Q: What is the target?

A: A gamma-glutamylcyclotransferase family protein from Echinicola, or possibly one domain of it.

Q: The target sequence is MNLVFVYGTLLKETTHAIPKLFHQKSVFVTEAFTYGKLFQVSYYPGLVLTPPSLDKVYGQVFRISEIEKVLLALDKYEEAGPSFPYPQEYKRTMITVYDLQSSEPMKCWAYLYNLPTENLEQIVTGKFTQR

The starting minibinder, 83 residues long, is MKEYRELTDEEKEELAEELEEEIDEAEESGEISEEDIEEMKYQLRMVREAVHRRGSYPLYRFLRWLRDNFGDVFDDVIDKYLR

Folding the sequences together gives this model.
Amino acid sequence: MNLVFVYGTLLKETTHAIPKLFHQKSVFVTEAFTYGKLFQVSYYPGLVLTPPSLDKVYGQVFRISEIEKVLLALDKYEEAGPSFPYPQEYKRTMITVYDLQSSEPMKCWAYLYNLPTENLEQIVTGKFTQR
Amino acid sequence: MKEYRELTDEEKEELAEELEEEIDEAEESGEISEEDIEEMKYQLRMVREAVHRRGSYPLYRFLRWLRDNFGDVFDDVIDKYLR
Repeated sequence: MNLVFVYGTLLKETTHAIPKLFHQKSVFVTEAFTYGKLFQVSYYPGLVLTPPSLDKVYGQVFRISEIEKVLLALDKYEEAGPSFPYPQEYKRTMITVYDLQSSEPMKCWAYLYNLPTENLEQIVTGKFTQR
Repeated sequence: MKEYRELTDEEKEELAEELEEEIDEAEESGEISEEDIEEMKYQLRMVREAVHRRGSYPLYRFLRWLRDNFGDVFDDVIDKYLR
């Protein structure tokens, strides 16, 4: 599947190589949510999935025209994968998200937070706002 | 070993101050856009607030972002802390 769910800082960085490549190769599909909790890690957030509950994380789905090239760039940007230093904050995972209006399920790539969250503040709205 | 070392509280503060100075110098040079300078200042402020409870990972992520997007400008500080 060539869909990516974005809930964090990638939406705002259009002037840099990795965000620029994502922007150039992506077409907005829909607003969506997944069941999970959103945490304020620092200036950037982290998504952890939960079973269906009242906790939802909101974001946007994009279709990617060069999925393999873009995922390589995103993996480098997130340092997700076995070639990157430990501990790794994010893991690229295929997840189910739901269209915000229709609730239709979609399989999307997403970068899930991969470190402990017990000392992080939850963004209870499930919506990341930068600045 | 593929591992970031945990910095002491003193090292974290020294790095943050060094980054603040480097960002100010980059701002004065005019070679980096005002939008990017504002983003750097925002990210560093958020990182400084985070490191006392989350360890050094936010600083390393910020350094990687500088390296990958502005590497030659911040080489001195990046070479001290990244491989």

Where does it sit?

A: Mostly on the target's loops, around His16, Val41 to Tyr44, Glu79 to Glu89 and Leu120. Structures and outcomes here all come from computation, with no affinity measured. Swapped residues belong to the binder and their partners to the target, unless stated otherwise.

Q: What is the expected outcome of glutamine in place of Lys2 and proline in place of Glu38? Lys2 contacts Pro85 and Tyr86; Glu38 grazes Arg131.

A: Probably unchanged binding, though the mutant's pose is uncertain. The starting design remains the incumbent, the best so far.

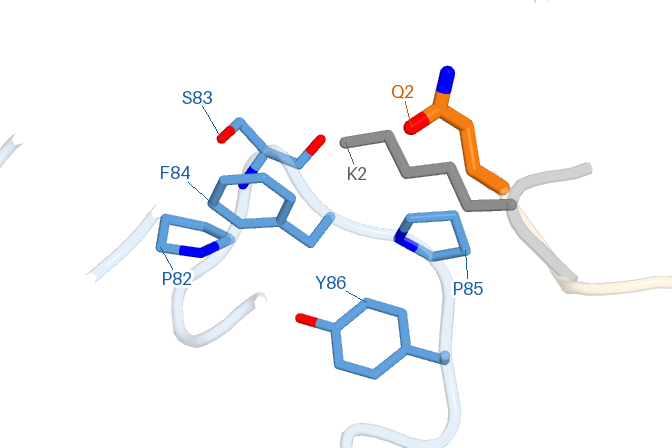
Glutamine (orange) in place of Lys2 (gray), near target Pro85 and Tyr86 (blue). Here and below, any dashes link polar atoms that lie close in one sampled model; only those that persist from model to model count as bonds in the text.

Q: True or false: valine in place of Met46 and aspartate in place of Asn69 would boost affinity. Met46 lies against Ser42 and Tyr43; Asn69 hydrogen-bonds to His16.

A: False; predicted affinity drops, and no reliable pose emerges. Valine may be too short to cover methionine's patch.

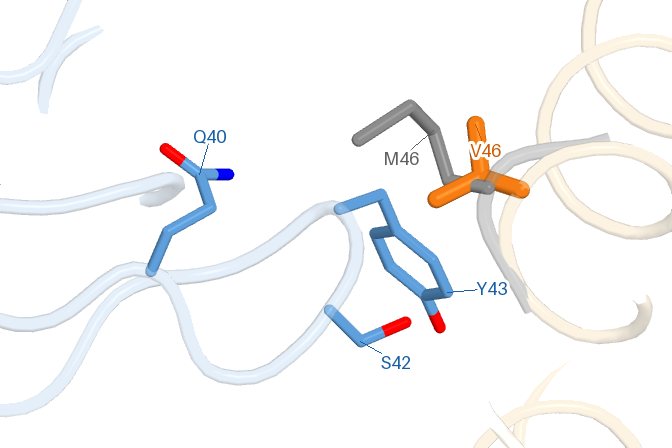
Valine in place of Met46, near target Ser42 and Tyr43.

Q: Your estimate for arginine in place of Lys2, glycine in place of Glu39 and phenylalanine in place of Arg64? Lys2 meets Pro85, Glu39 pairs with Arg131, and Arg64 with Glu79.

A: Binding weakens, by this estimate. The placement is unclear, but two salt bridges become impossible, and glycine could loosen the helix.

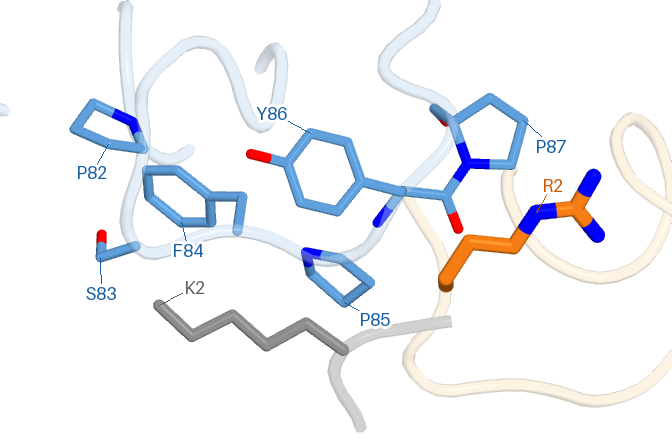
Arginine in place of Lys2, overlaid on the incumbent's pose near target Pro85 and Tyr86.

Q: What's the outcome of isoleucine in place of Lys2, phenylalanine in place of Trp65 and aspartate in place of Asn69? The first touches Pro85 and Tyr86, the others His16.

A: No meaningful predicted shift, so the incumbent stays. All three keep those partners, and Asp69 hydrogen-bonds to Ala17's backbone instead of His16. Elsewhere, the Arg131 salt bridge and some contacts with Tyr43 disappear. These positions seem to tolerate change.

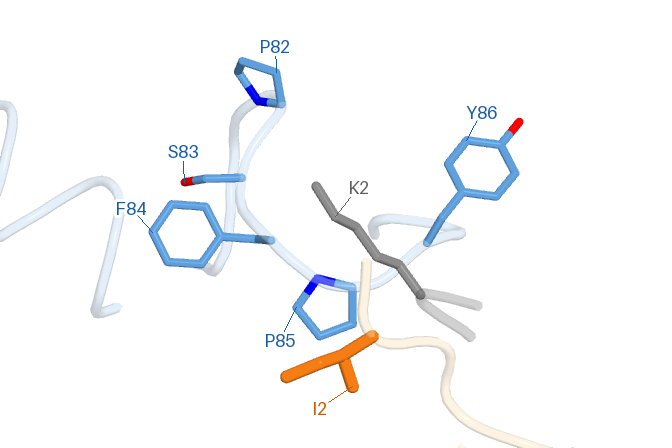
Isoleucine in place of Lys2, near target Pro85 and Tyr86.

Q: What follows from glutamate in place of Arg54 and tyrosine in place of Asn69? Arg54 hydrogen-bonds to the backbone of Gln40 and Val41; Asn69 to His16.

A: Decline, as predicted, with no dependable pose. An acid may sit poorly by backbone carbonyls, or tyrosine may crowd His16.

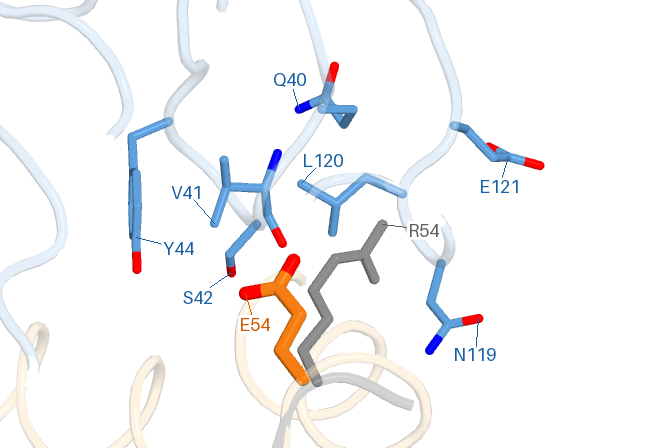
Glutamate in place of Arg54, overlaid on the incumbent's pose near target Gln40 and Val41.

Q: Do isoleucine in place of Glu35, lysine in place of Arg54 and tryptophan in place of Arg64 retain, exceed or fall short of the incumbent's binding? Glu35 has no steady partner, Arg54 touches Val41 and Leu120, and Arg64 pairs with Glu79.

A: They fall short in the prediction. The pose is unresolved, though tryptophan cannot supply a charge for Glu79.

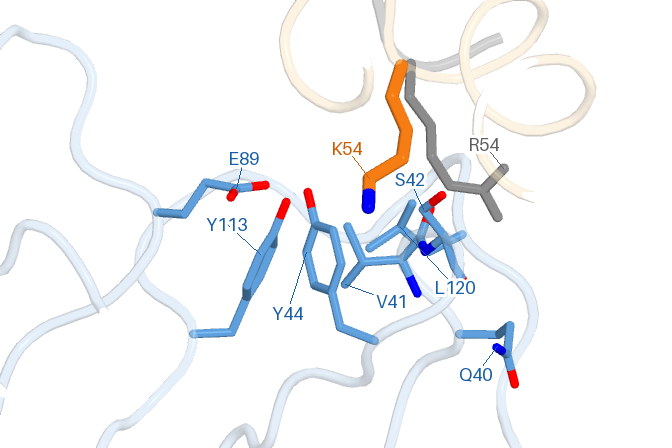
Lysine in place of Arg54, overlaid on the incumbent's pose near target Val41 and Leu120.

Q: What is expected of leucine in place of Tyr4, methionine in place of Glu38 and aspartate in place of Arg64? Tyr4 contacts Glu79, Pro85 and Tyr86, Glu38 brushes Arg131, and Arg64 pairs with Glu79.

A: Probably diminished binding, without a trustworthy pose. Glu79 would lose two partners and face a like charge.

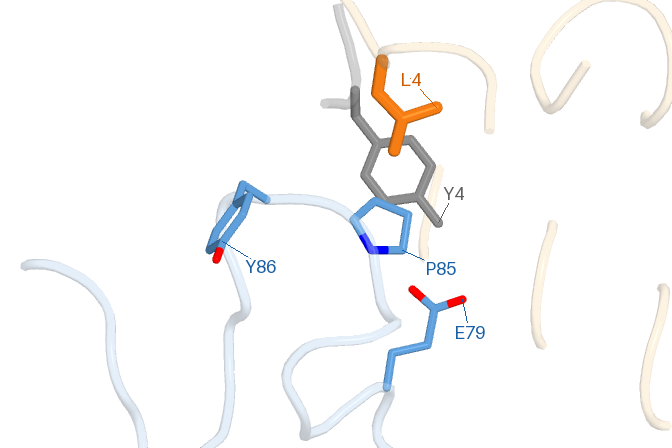
Leucine in place of Tyr4, overlaid on the incumbent's pose near target Glu79 and Pro85.

Q: True or false: phenylalanine in place of Lys2, glutamine in place of Pro58 and asparagine in place of Arg61 would raise affinity. The originals touch Pro85, Ser42 and Tyr44 respectively, and Arg61 also bridges Glu78 and Glu89.

A: False; computed affinity goes down. The geometry is uncertain, but short, neutral asparagine is unlikely to satisfy two glutamates.

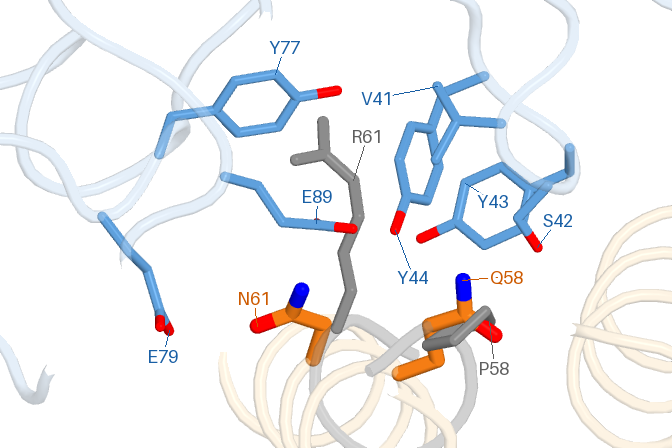
Asparagine in place of Arg61 and glutamine in place of Pro58, near target Ser42, Tyr44 and Glu89.

Q: Your estimate for leucine in place of Ala50, which rests on Ser42, and methionine in place of Arg61, the partner of Glu78 and Glu89?

A: Binding weakens, by this estimate, and the pose is doubtful. Methionine offers length without charge, and leucine may crowd Ser42.

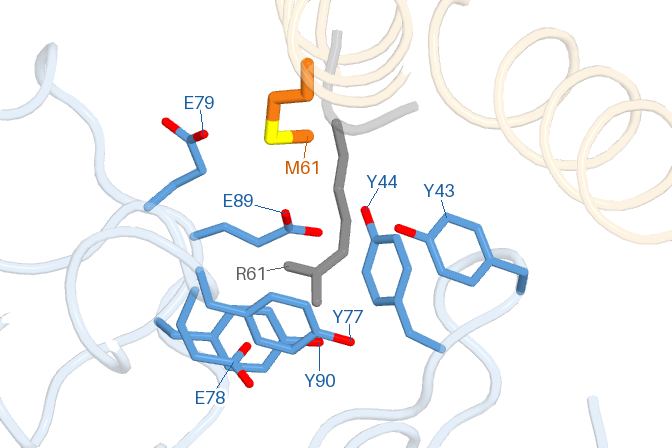
Methionine in place of Arg61, near target Tyr44, Glu78 and Glu89.

Q: What about glutamine in place of Glu35, lysine in place of Arg54 and leucine in place of Arg61? Glu35 lacks a regular contact, Arg54 meets Gln40 and Val41, and Arg61 the two glutamates.

A: A predicted reduction, with no settled pose. Losing Arg61's charge is again a plausible cause, though never tested alone.

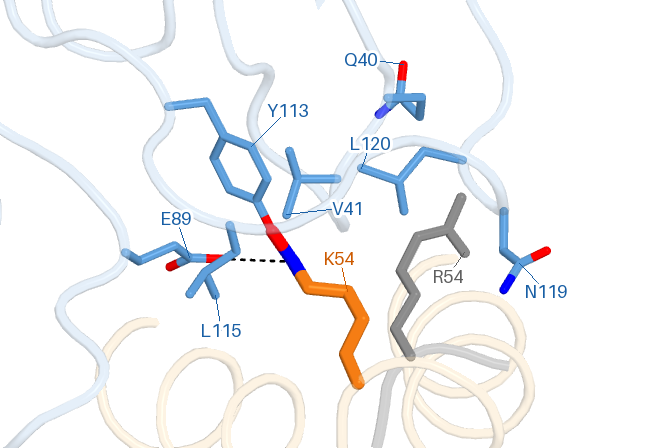
Lysine in place of Arg54, near target Gln40, Val41 and Leu120.

Q: A verdict on phenylalanine in place of Tyr57, leucine in place of Arg61 and lysine in place of Arg64? Tyr57 lies on Pro87 and Leu115; the arginines pair with Glu78, Glu89 and Glu79.

A: Decline, by prediction. The pose is unreliable, but the other two swaps are conservative, which casts suspicion on Leu61.

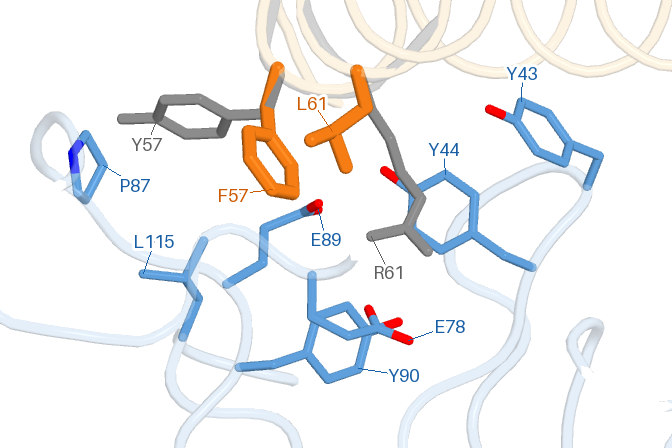
Phenylalanine in place of Tyr57 and leucine in place of Arg61, overlaid on the incumbent's pose near target Glu78 and Pro87.

Q: How do methionine in place of Gln43 and lysine in place of Arg53 compare with the incumbent? Gln43 hydrogen-bonds to the target's Tyr43; Arg53 skims Asn119.

A: Predicted binding far exceeds it, making this mutant the incumbent. Met43 lies against the tyrosine without a hydrogen bond, and Lys53 still only skims Asn119. The binder's Arg61 gains contact with Tyr43, and its Tyr57 and Asn69 bond to the backbones of Pro87 and Ala17, while Lys2 and Tyr4 lose some contacts. Sulfur and carbon may suit the aromatic ring better than an amide, though neither swap is isolated.

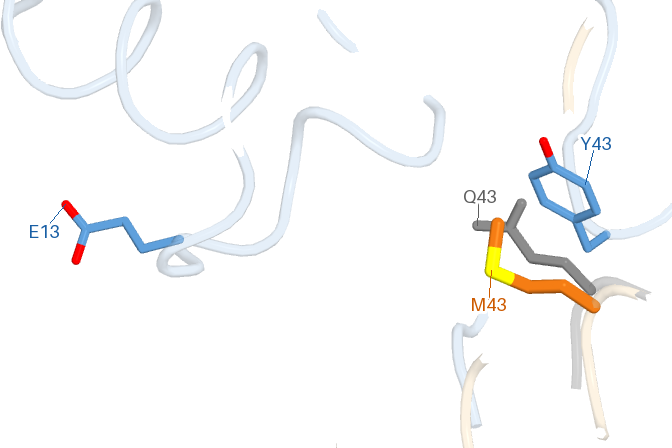
Methionine in place of Gln43, near target Glu13 and Tyr43.

Q: What is expected of serine in place of Ala50, alanine in place of Arg54 and phenylalanine in place of Trp65? Ala50 touches Ser42, Arg54 now just rests on Val41 and Leu120, and Trp65 on His16.

A: Probably improved binding, and all three carry forward. Ser50 adds a hydrogen bond to Ser42, Ala54 hardly reaches the target, and Phe65 stays on His16, whose hydrogen bond passes from the binder's Asp36 to its Glu39. The small hydroxyl may help, and Arg54 appears dispensable here.

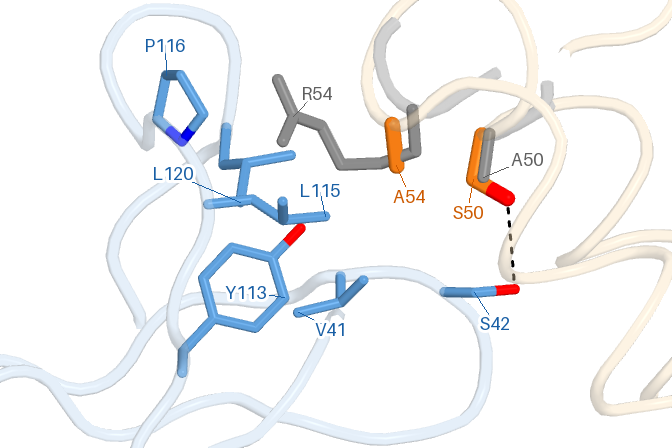
Alanine in place of Arg54 and serine in place of Ala50, near target Val41, Ser42 and Leu120.

Q: True or false: histidine in place of Glu39, isoleucine in place of Ser50 and tyrosine in place of Asn69 would boost affinity. The originals hydrogen-bond to His16, Ser42 and Ala17 respectively.

A: False; predicted affinity falls sharply. His39 grazes Gln130, Ile50 presses on Ser42 and Leu120, and Tyr69 only brushes His16 through Ile18. All three hydrogen bonds vanish, as does Arg64's to Tyr77, which likely explains the drop.

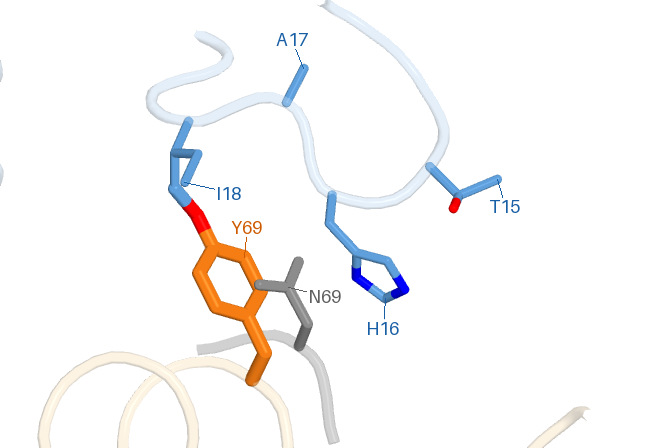
Tyrosine in place of Asn69, near target His16, Ala17 and Ile18.

Q: Your estimate for tryptophan in place of Pro58 and tyrosine in place of Arg64? Pro58 nestles against Ser42 and Tyr44; Arg64 holds Glu79 and Tyr77's backbone.

A: Binding weakens greatly, by this estimate, with no convincing pose. Tryptophan may not fit, and tyrosine forfeits the salt bridge.

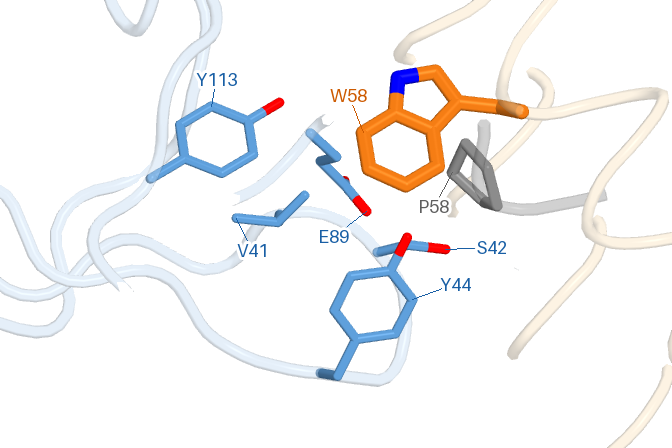
Tryptophan in place of Pro58, near target Ser42 and Tyr44.

Q: What's the outcome of asparagine in place of Lys53 and methionine in place of Tyr57? In the incumbent, Lys53 touches Asn119 and pairs with Glu121; Tyr57 covers Pro87, Glu89 and Leu115 and bonds to Pro87's backbone.

A: A large predicted reduction. Asn53 keeps only Asn119, and Met57 only Glu89. Small gains elsewhere apparently cannot offset the lost charge, ring and hydroxyl.

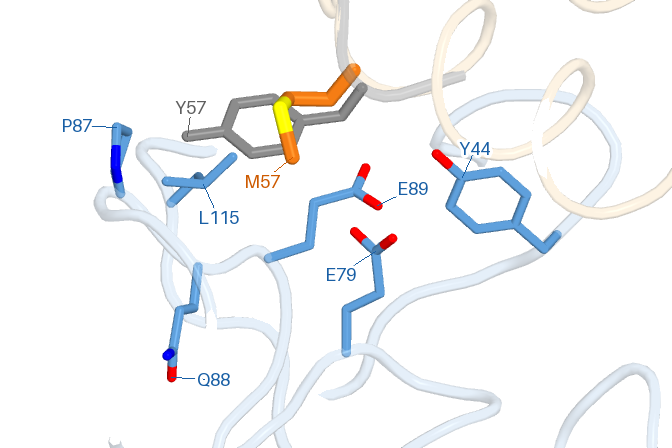
Methionine in place of Tyr57, near target Pro87, Glu89 and Leu115.

Q: Which design is best overall?

A: The one carrying Met43, Ser50, Lys53, Ala54 and Phe65. It has a confidently modelled interface and is predicted to bind far better than the start: MKEYRELTDEEKEELAEELEEEIDEAEESGEISEEDIEEMKYMLRMVRESVHKAGSYPLYRFLRFLRDNFGDVFDDVIDKYLR

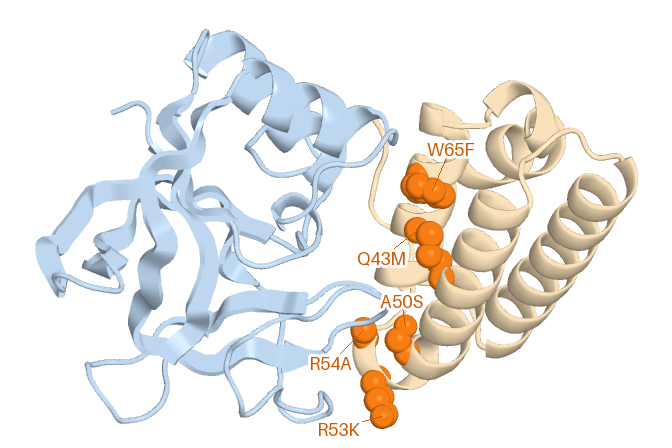
The final complex, with the target pale blue, the binder pale orange and the changed side chains as orange spheres.

Q: What does this target want from a binder?

A: The predictions favor nonpolar cover for the target's Tyr43, from the binder's Met43, Met46, Val47 and Phe62, and compact residues beside its Ser42, namely Ser50 and Pro58. They favor positive charges facing its glutamates: Arg61 at Glu78, Arg64 at Glu79 and Lys53 at Glu121. Tyr57 offers Pro87 a ring and a hydroxyl, while Glu39, Phe65 and Asn69 surround His16 with polar and aromatic contacts. Position 54 can be small. Since the swaps come in groups, individual effects remain inferences, but the predictions argue against bulk at binder positions 50, 58 and 69, shortening Met46, and giving up Tyr57, Arg61 or Arg64.